# Nanobody mutations at an acylphosphatase interface

The target is an acylphosphatase from Bdellovibrionota.

Target sequence: MLQMTLIIKGKVQRVGFRYSVVDFVHSEKLPIVGHVRNMPDGSVHVIAQGDIEALKELHRFCTKGPPRAEVREVEQDLIQINKAEFSDFVVLAD

Starting nanobody, numbered sequentially along the chain: EVQLVESGGGLVQPGGSLRLSCAASDYTLVNSIRGWYRQAPGKGREFVAAIQTNGNTVYADSVKGRFTISRDNSKNTVYLQMNSLRAEDTAVYYCAAERKNVFDWAYWGQGTQVTVSS

Folding the sequences together gives this model.
Amino acid sequence: MLQMTLIIKGKVQRVGFRYSVVDFVHSEKLPIVGHVRNMPDGSVHVIAQGDIEALKELHRFCTKGPPRAEVREVEQDLIQINKAEFSDFVVLAD
Amino acid sequence: EVQLVESGGGLVQPGGSLRLSCAASDYTLVNSIRGWYRQAPGKGREFVAAIQTNGNTVYADSVKGRFTISRDNSKNTVYLQMNSLRAEDTAVYYCAAERKNVFDWAYWGQGTQVTVSS
């Protein structure tokens, strides 16, 4: 099992980005747990735990985001984990 | 113009070991994200291992503890040490490279055959 961390930069706050990520995970029934949040520097951070194929689909979505977003850069890190550390995939409030 | 060349494949008995190499011709890839995938007959290409720019490694669950990915930047080469090989490890092994992230592999090698058979 892997954990993927994404740092999403661009016009990505106040455009419905966080909620679109959660909607994507749930509507596509991706076996992913973790969260998405806004950061003070204007970026959006995702922590996602799941298998590599599910994380690939989430990453693909996050490179584009919802229609009002303008994603200019996505930083990615992957680590090996033994077990899921979250129970659902949720938005974390500011 | 960018070439990834795998080597080190072959026939080995169960429980044996092999070391695959993947040399890159383009030195702008010297500290890139590098990975190994495999494809068995009649199946899709399956993730095996990756090494990221920060040196962190990740493995498929099926190979964790048996396979080790490593990098020698002086030779622009990535290795896959495969120990305790099993029949289900039989596949064509491909190396891949990317500058940004693990899922957008821009460059692929032609593959090297690994056969685990008694």

All structures, and all judgments of whether a mutation strengthens, weakens or preserves binding, are computed rather than measured.

## CDR3 and the target helix

The binder is first modified through N101->I, and its predicted affinity for the target falls sharply. In the starting design, CDR3 residue N101 rests against target H59 and Q76, whereas the mutant cannot be placed reliably. A branched hydrocarbon may be a poor substitute for an amide beside these polar neighbors.

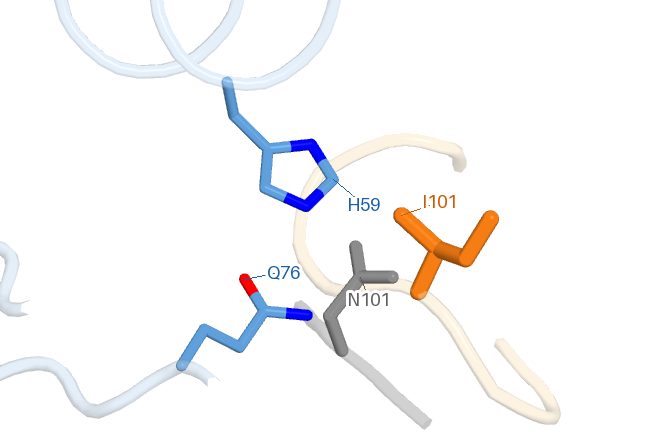
N101->I near target H59 and Q76, with the old side chain in gray, the new one in orange and target residues in blue. Only one of the repeated predictions is pictured each time, with dashes for its possible hydrogen bonds; the text follows the consensus of the predictions, so the two can differ.

Computed against the running best, still the starting design, N101->Y with F103->E and D104->S is strongly negative for binding. No dependable binding mode emerges. Binder D104 has no stable contact to lose, but F103 lies among target M4, I52, L55, K56, H59 and Q76. Putting a carboxylate in that partly hydrophobic site is a plausible cause, although the three mutations are not separated.

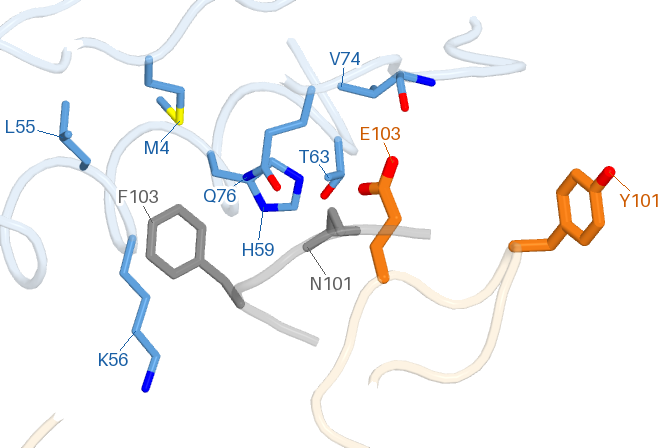
F103->E and N101->Y laid onto the earlier pose, with target residues including M4, L55, K56, H59 and Q76.

## CDR2 and the target strand

If V58->L and Y59->H are introduced, the predicted verdict is an improvement. Binder L58 covers target L2, L78 and I79 as valine did, and the binder's new H59 keeps the backbone hydrogen bond to target Q80. Elsewhere, binder Q52 stops leaning on target L78, N54 loses its hydrogen bond to target D77, and N101 leaves target H59. These contacts do not explain the gain, but the design becomes the running best.

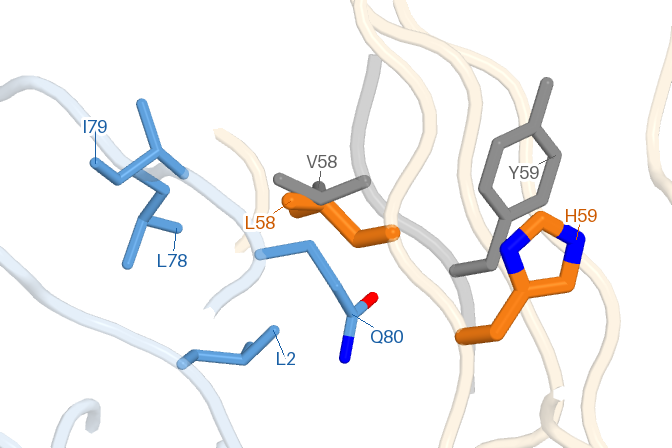
V58->L and Y59->H beside target L2, L78, I79 and Q80.

The next design combines N56->H, L58->V and H59->F in CDR2, and predicted affinity improves. Where binder N56 had no lasting contact, histidine hydrogen-bonds to target D77 and lies against I79, a pairing that suits a ring with both a donor and a flat face. The restored V58 and the new F59 keep their positions' contacts. The interactions lost in the previous design return, while binder F103 gives up a contact with target L78. H56 is an attractive explanation but is not tested alone, and all three mutations carry forward.

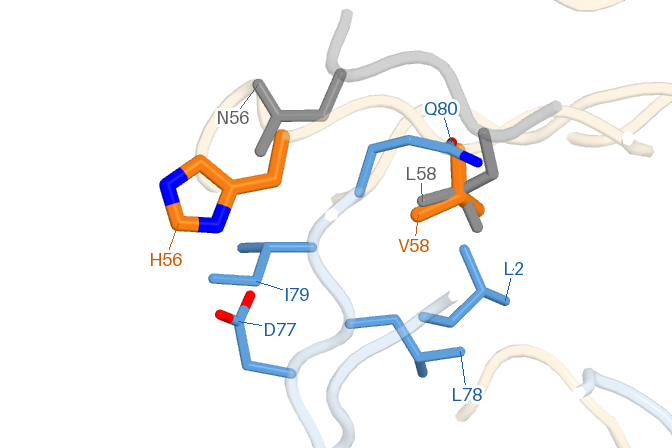
L58->V and N56->H with target L2, D77, L78, I79 and Q80.

With T57->L, F59->W and D104->W, predicted binding drops steeply. In the running best, binder T57 only grazes target Q80, F59 bonds to Q80 through its backbone, and D104 brushes target H59. All three side chains grow, and the position of the binder becomes uncertain. Crowding is possible, but no single mutation can be blamed.

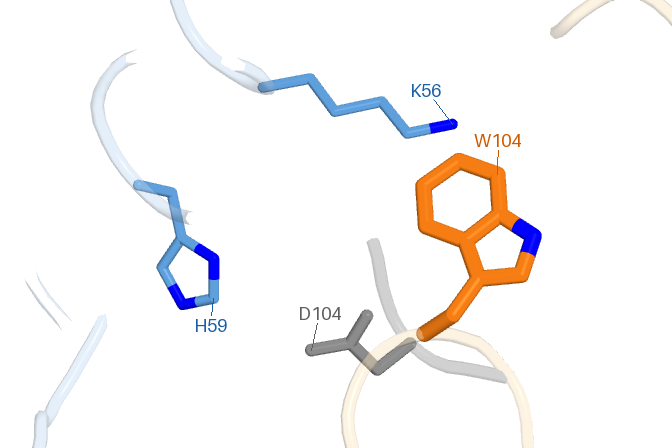
D104->W laid onto the earlier pose, near target K56 and H59.

## The periphery and core of the contact surface

Through R99->W, the binder gains predicted affinity. Neither arginine nor tryptophan at this CDR3 position makes a persistent target contact, and the only change at the interface is that binder V102 no longer presses against target Q76. The benefit may be indirect, perhaps through loop shape or the removal of a positive charge. W99 joins the running best.

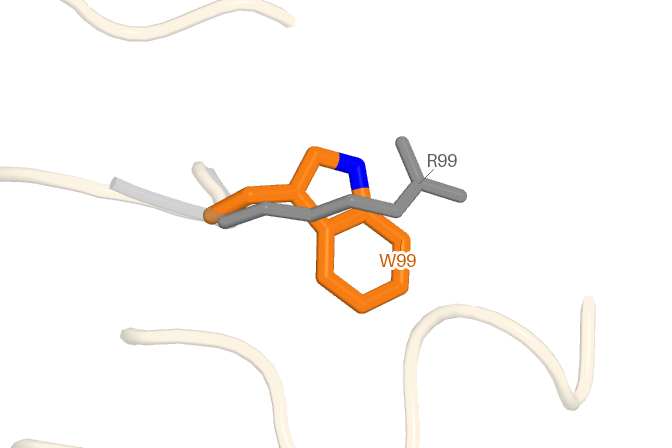
R99->W, with no target residue close enough to be drawn.

Compared with the running best, N54->M with V58->A is computed to be strongly negative for binding. Methionine cannot reproduce the hydrogen bond from binder N54 to target D77 and finds no stable partner. Alanine at binder position 58 still reaches target L2 and L78, but not I79. A polar link and some hydrophobic coverage disappear together, and either could account for the loss.

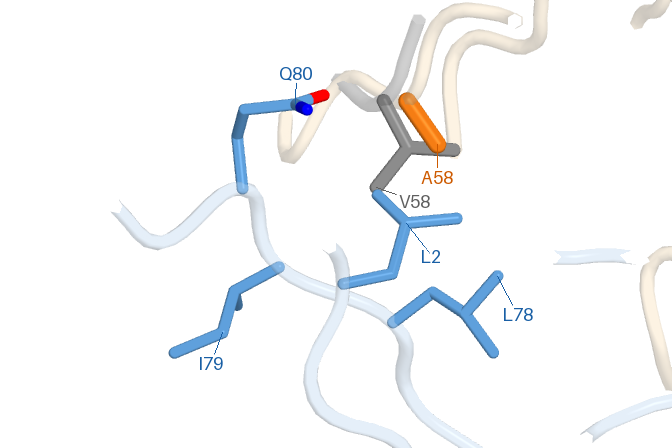
V58->A facing target L2, L78, I79 and Q80.

If T57->I is introduced, the prediction is essentially no change. Isoleucine, like threonine, only skims target Q80. Both are beta-branched, and the hydroxyl seems to contribute little at this marginal CDR2 position. The running best keeps T57.

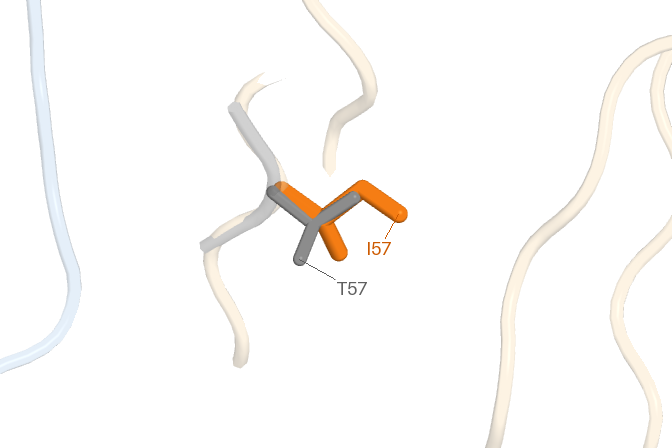
T57->I, with no target residue near enough to be shown.

The following design carries F103->Y alone, and predicted affinity is much worse. Binder F103 sits against helix residues I52, L55, K56 and H59 of the target and against strand residue Q76. Adding just a hydroxyl leaves the complex without a trustworthy arrangement, suggesting that the site lacks either room or a hydrogen-bond partner for that group.

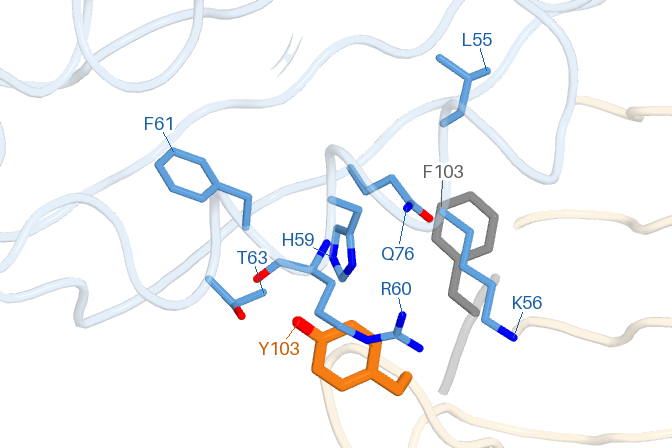
F103->Y laid onto the earlier pose, among target residues including L55, K56, H59 and Q76.

With F59->T, V102->T and F103->Y together, predicted binding goes far down, and again the binder has no well-defined placement. Binder F59 and V102 normally bond through their backbones to target Q80 and Q76, respectively, which threonine could in principle also do. Because F103->Y is so damaging by itself, this design says little about either threonine, except that they do not rescue it.

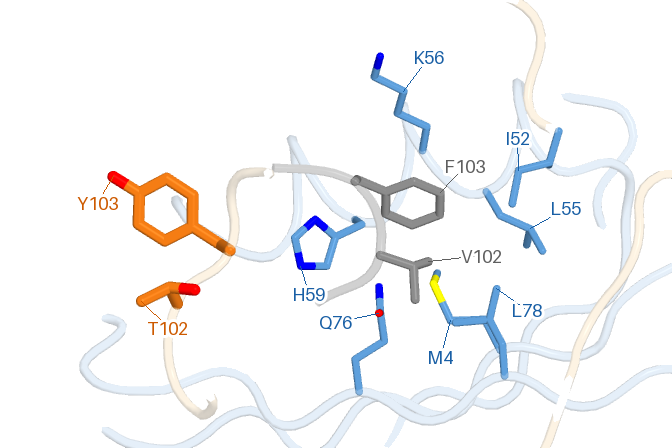
F103->Y and V102->T laid onto the earlier pose, with target M4, I52, L55, K56, H59, Q76 and L78.

Modified through F59->W and D104->T, the binder loses predicted affinity. Binder W59 preserves the backbone bond to target Q80 and adds side-chain contact with it, but framework residue K64 of the binder loses its own contact with Q80. T104 also lacks the light touch that D104 made on target H59. The larger ring may merely trade one contact for another, though its effect cannot be separated from that of T104.

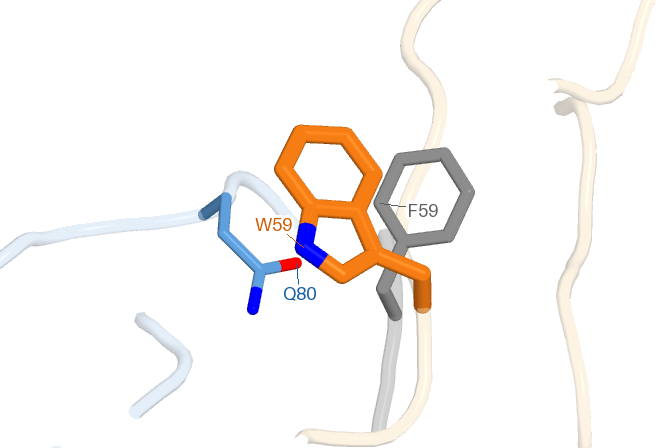
F59->W next to target Q80.

## The CDR2 turn and the CDR3 base

Computed against the running best, N54->D is strongly negative for binding. The hydrogen bond from binder N54 to target D77 gives way to a close approach of two negative charges, and binder H56 loses its bond to D77 as well. Since the two side chains are almost the same size, the likely cause is the exchange of a donor for a repelling carboxylate.

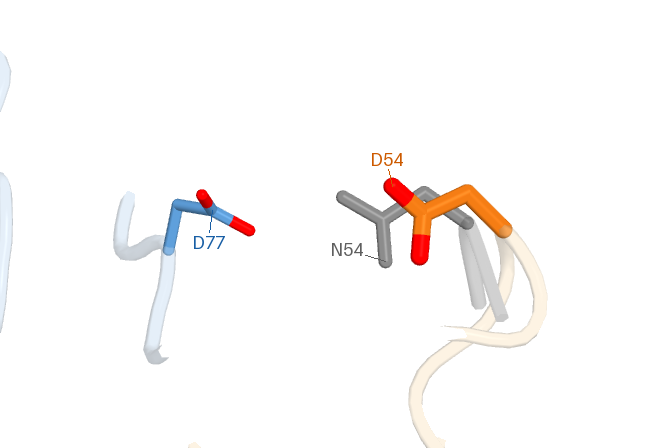
N54->D beside target D77.

If E98->G is introduced, the predicted verdict is an improvement. Neither residue has a steady target contact from this position near the base of CDR3, and binder N101 loses its packing against target H59. The contacts offer no explanation, although glycine removes a charge and may let the loop settle differently. G98 is carried forward.

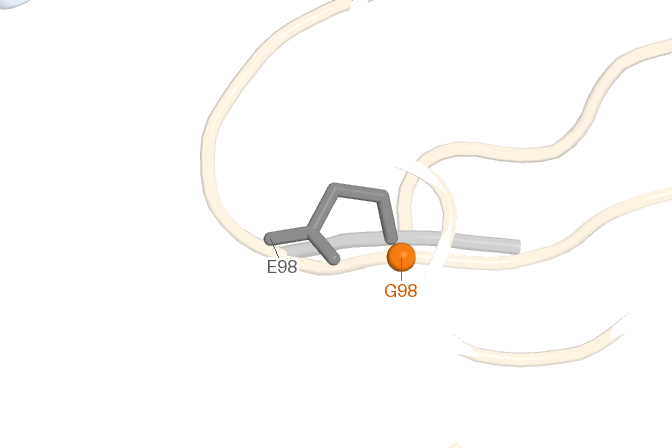
E98->G, with no target residue within drawing range.

## Side chains facing the helix and strand

F103->Q is tried on the updated running best, and predicted affinity is greatly worsened. The binder's phenyl ring had contacted target I52, L55, K56, H59 and Q76, whereas the glutamine variant yields no credible docking. A flexible polar amide probably cannot replace a broad nonpolar surface against the helix.

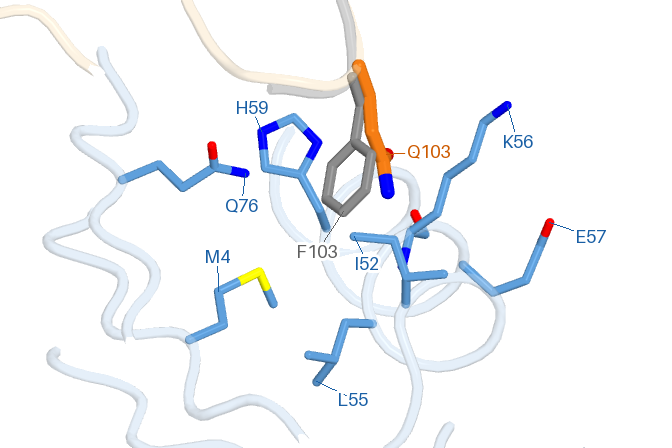
F103->Q laid onto the earlier pose, with target residues including I52, L55, K56, H59 and Q76.

With N54->D, now in the G98 background, predicted binding again falls steeply. This time binder D54 has no stable contact at all. Binder H56 gains a bond to the backbone of target L78 but leaves I79, Q52 loses its packing on target L78, and V102 loses its backbone bond to target Q76. The disturbance thus reaches CDR3, consistent with an acid being poorly accommodated near target D77.

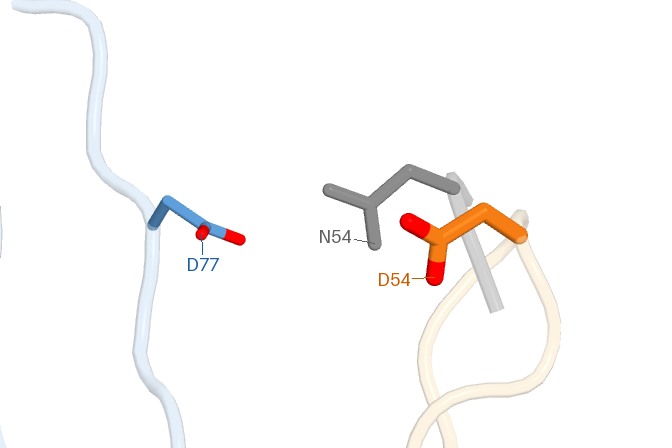
N54->D in the G98 background, shown with target D77.

Through F103->L, the binder suffers a large fall in predicted affinity. Leucine retains contact with target I52 and K56 but not with L55, H59 or Q76. Hydrophobicity alone therefore appears insufficient. Taken with the tyrosine and glutamine results, this suggests that the site needs both the reach and the nonpolar edge of a phenyl ring.

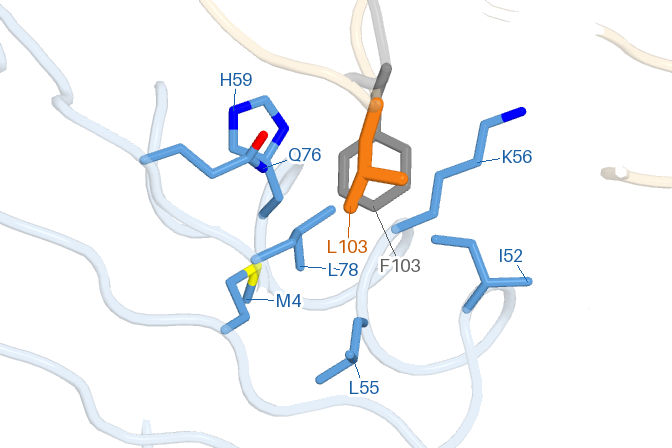
F103->L among target M4, I52, L55, K56, H59, Q76 and L78.

Relative to the running best, F59->D is computed to be negative for binding. The backbone bond from binder position 59 to target Q80 survives, but binder K64 loses both its contact with Q80 and its hydrogen bond to target N82. The new carboxylate may draw the lysine away. As with W59, a side-chain change here accompanies a loss at K64.

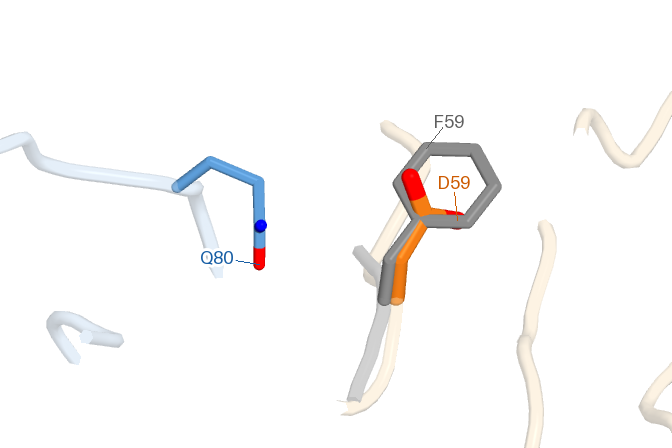
F59->D next to target Q80.

If V58->S is introduced, the predicted verdict is severe impairment. Binder V58 spans target L2, L78 and I79, whereas serine reaches only L78. A small polar group probably leaves this hydrophobic patch poorly covered. That reading fits the other variants, since leucine kept the full coverage and alanine lost I79.

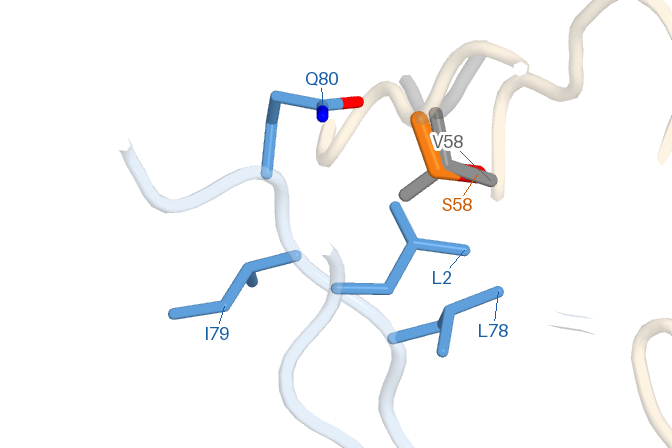
V58->S facing target L2, L78, I79 and Q80.

## What the predictions favor

The best design overall is the one obtained with E98->G. It differs from the start by N56->H, Y59->F, E98->G and R99->W, and is predicted to bind far better, with a confidently modelled interface.

Final sequence: EVQLVESGGGLVQPGGSLRLSCAASDYTLVNSIRGWYRQAPGKGREFVAAIQTNGHTVFADSVKGRFTISRDNSKNTVYLQMNSLRAEDTAVYYCAAGWKNVFDWAYWGQGTQVTVSS

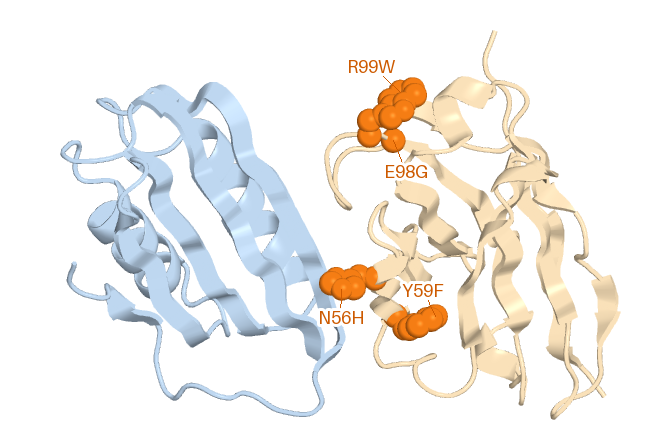
The final complex, with the target in pale blue, the binder in pale orange and side chains that differ from the start as orange spheres.

Against the target helix, the predictions favor phenylalanine at binder position 103 and asparagine at 101, which in the final model hydrogen-bonds to target H59. Along the target strand, they favor valine or possibly leucine at binder position 58 to cover L2, L78 and I79, and neutral hydrogen-bond donors, binder N54 and H56, facing target D77.

Binder F59 and V102 supply backbone bonds to target Q80 and Q76, and binder Q52 bonds to the backbone of target L78. The framework also contributes, with F47 against target I52, D61 bonded to the backbone of target M1, and K64 engaging target Q80 and N82, although these framework residues and Q52 are never varied. Binder G98 and W99 are favored without steady contact, for reasons that remain unclear.

The predictions argue against an acid at binder position 54 or 59, a small or polar residue at 58, isoleucine at 101, and every tested replacement of F103, even one as close as tyrosine.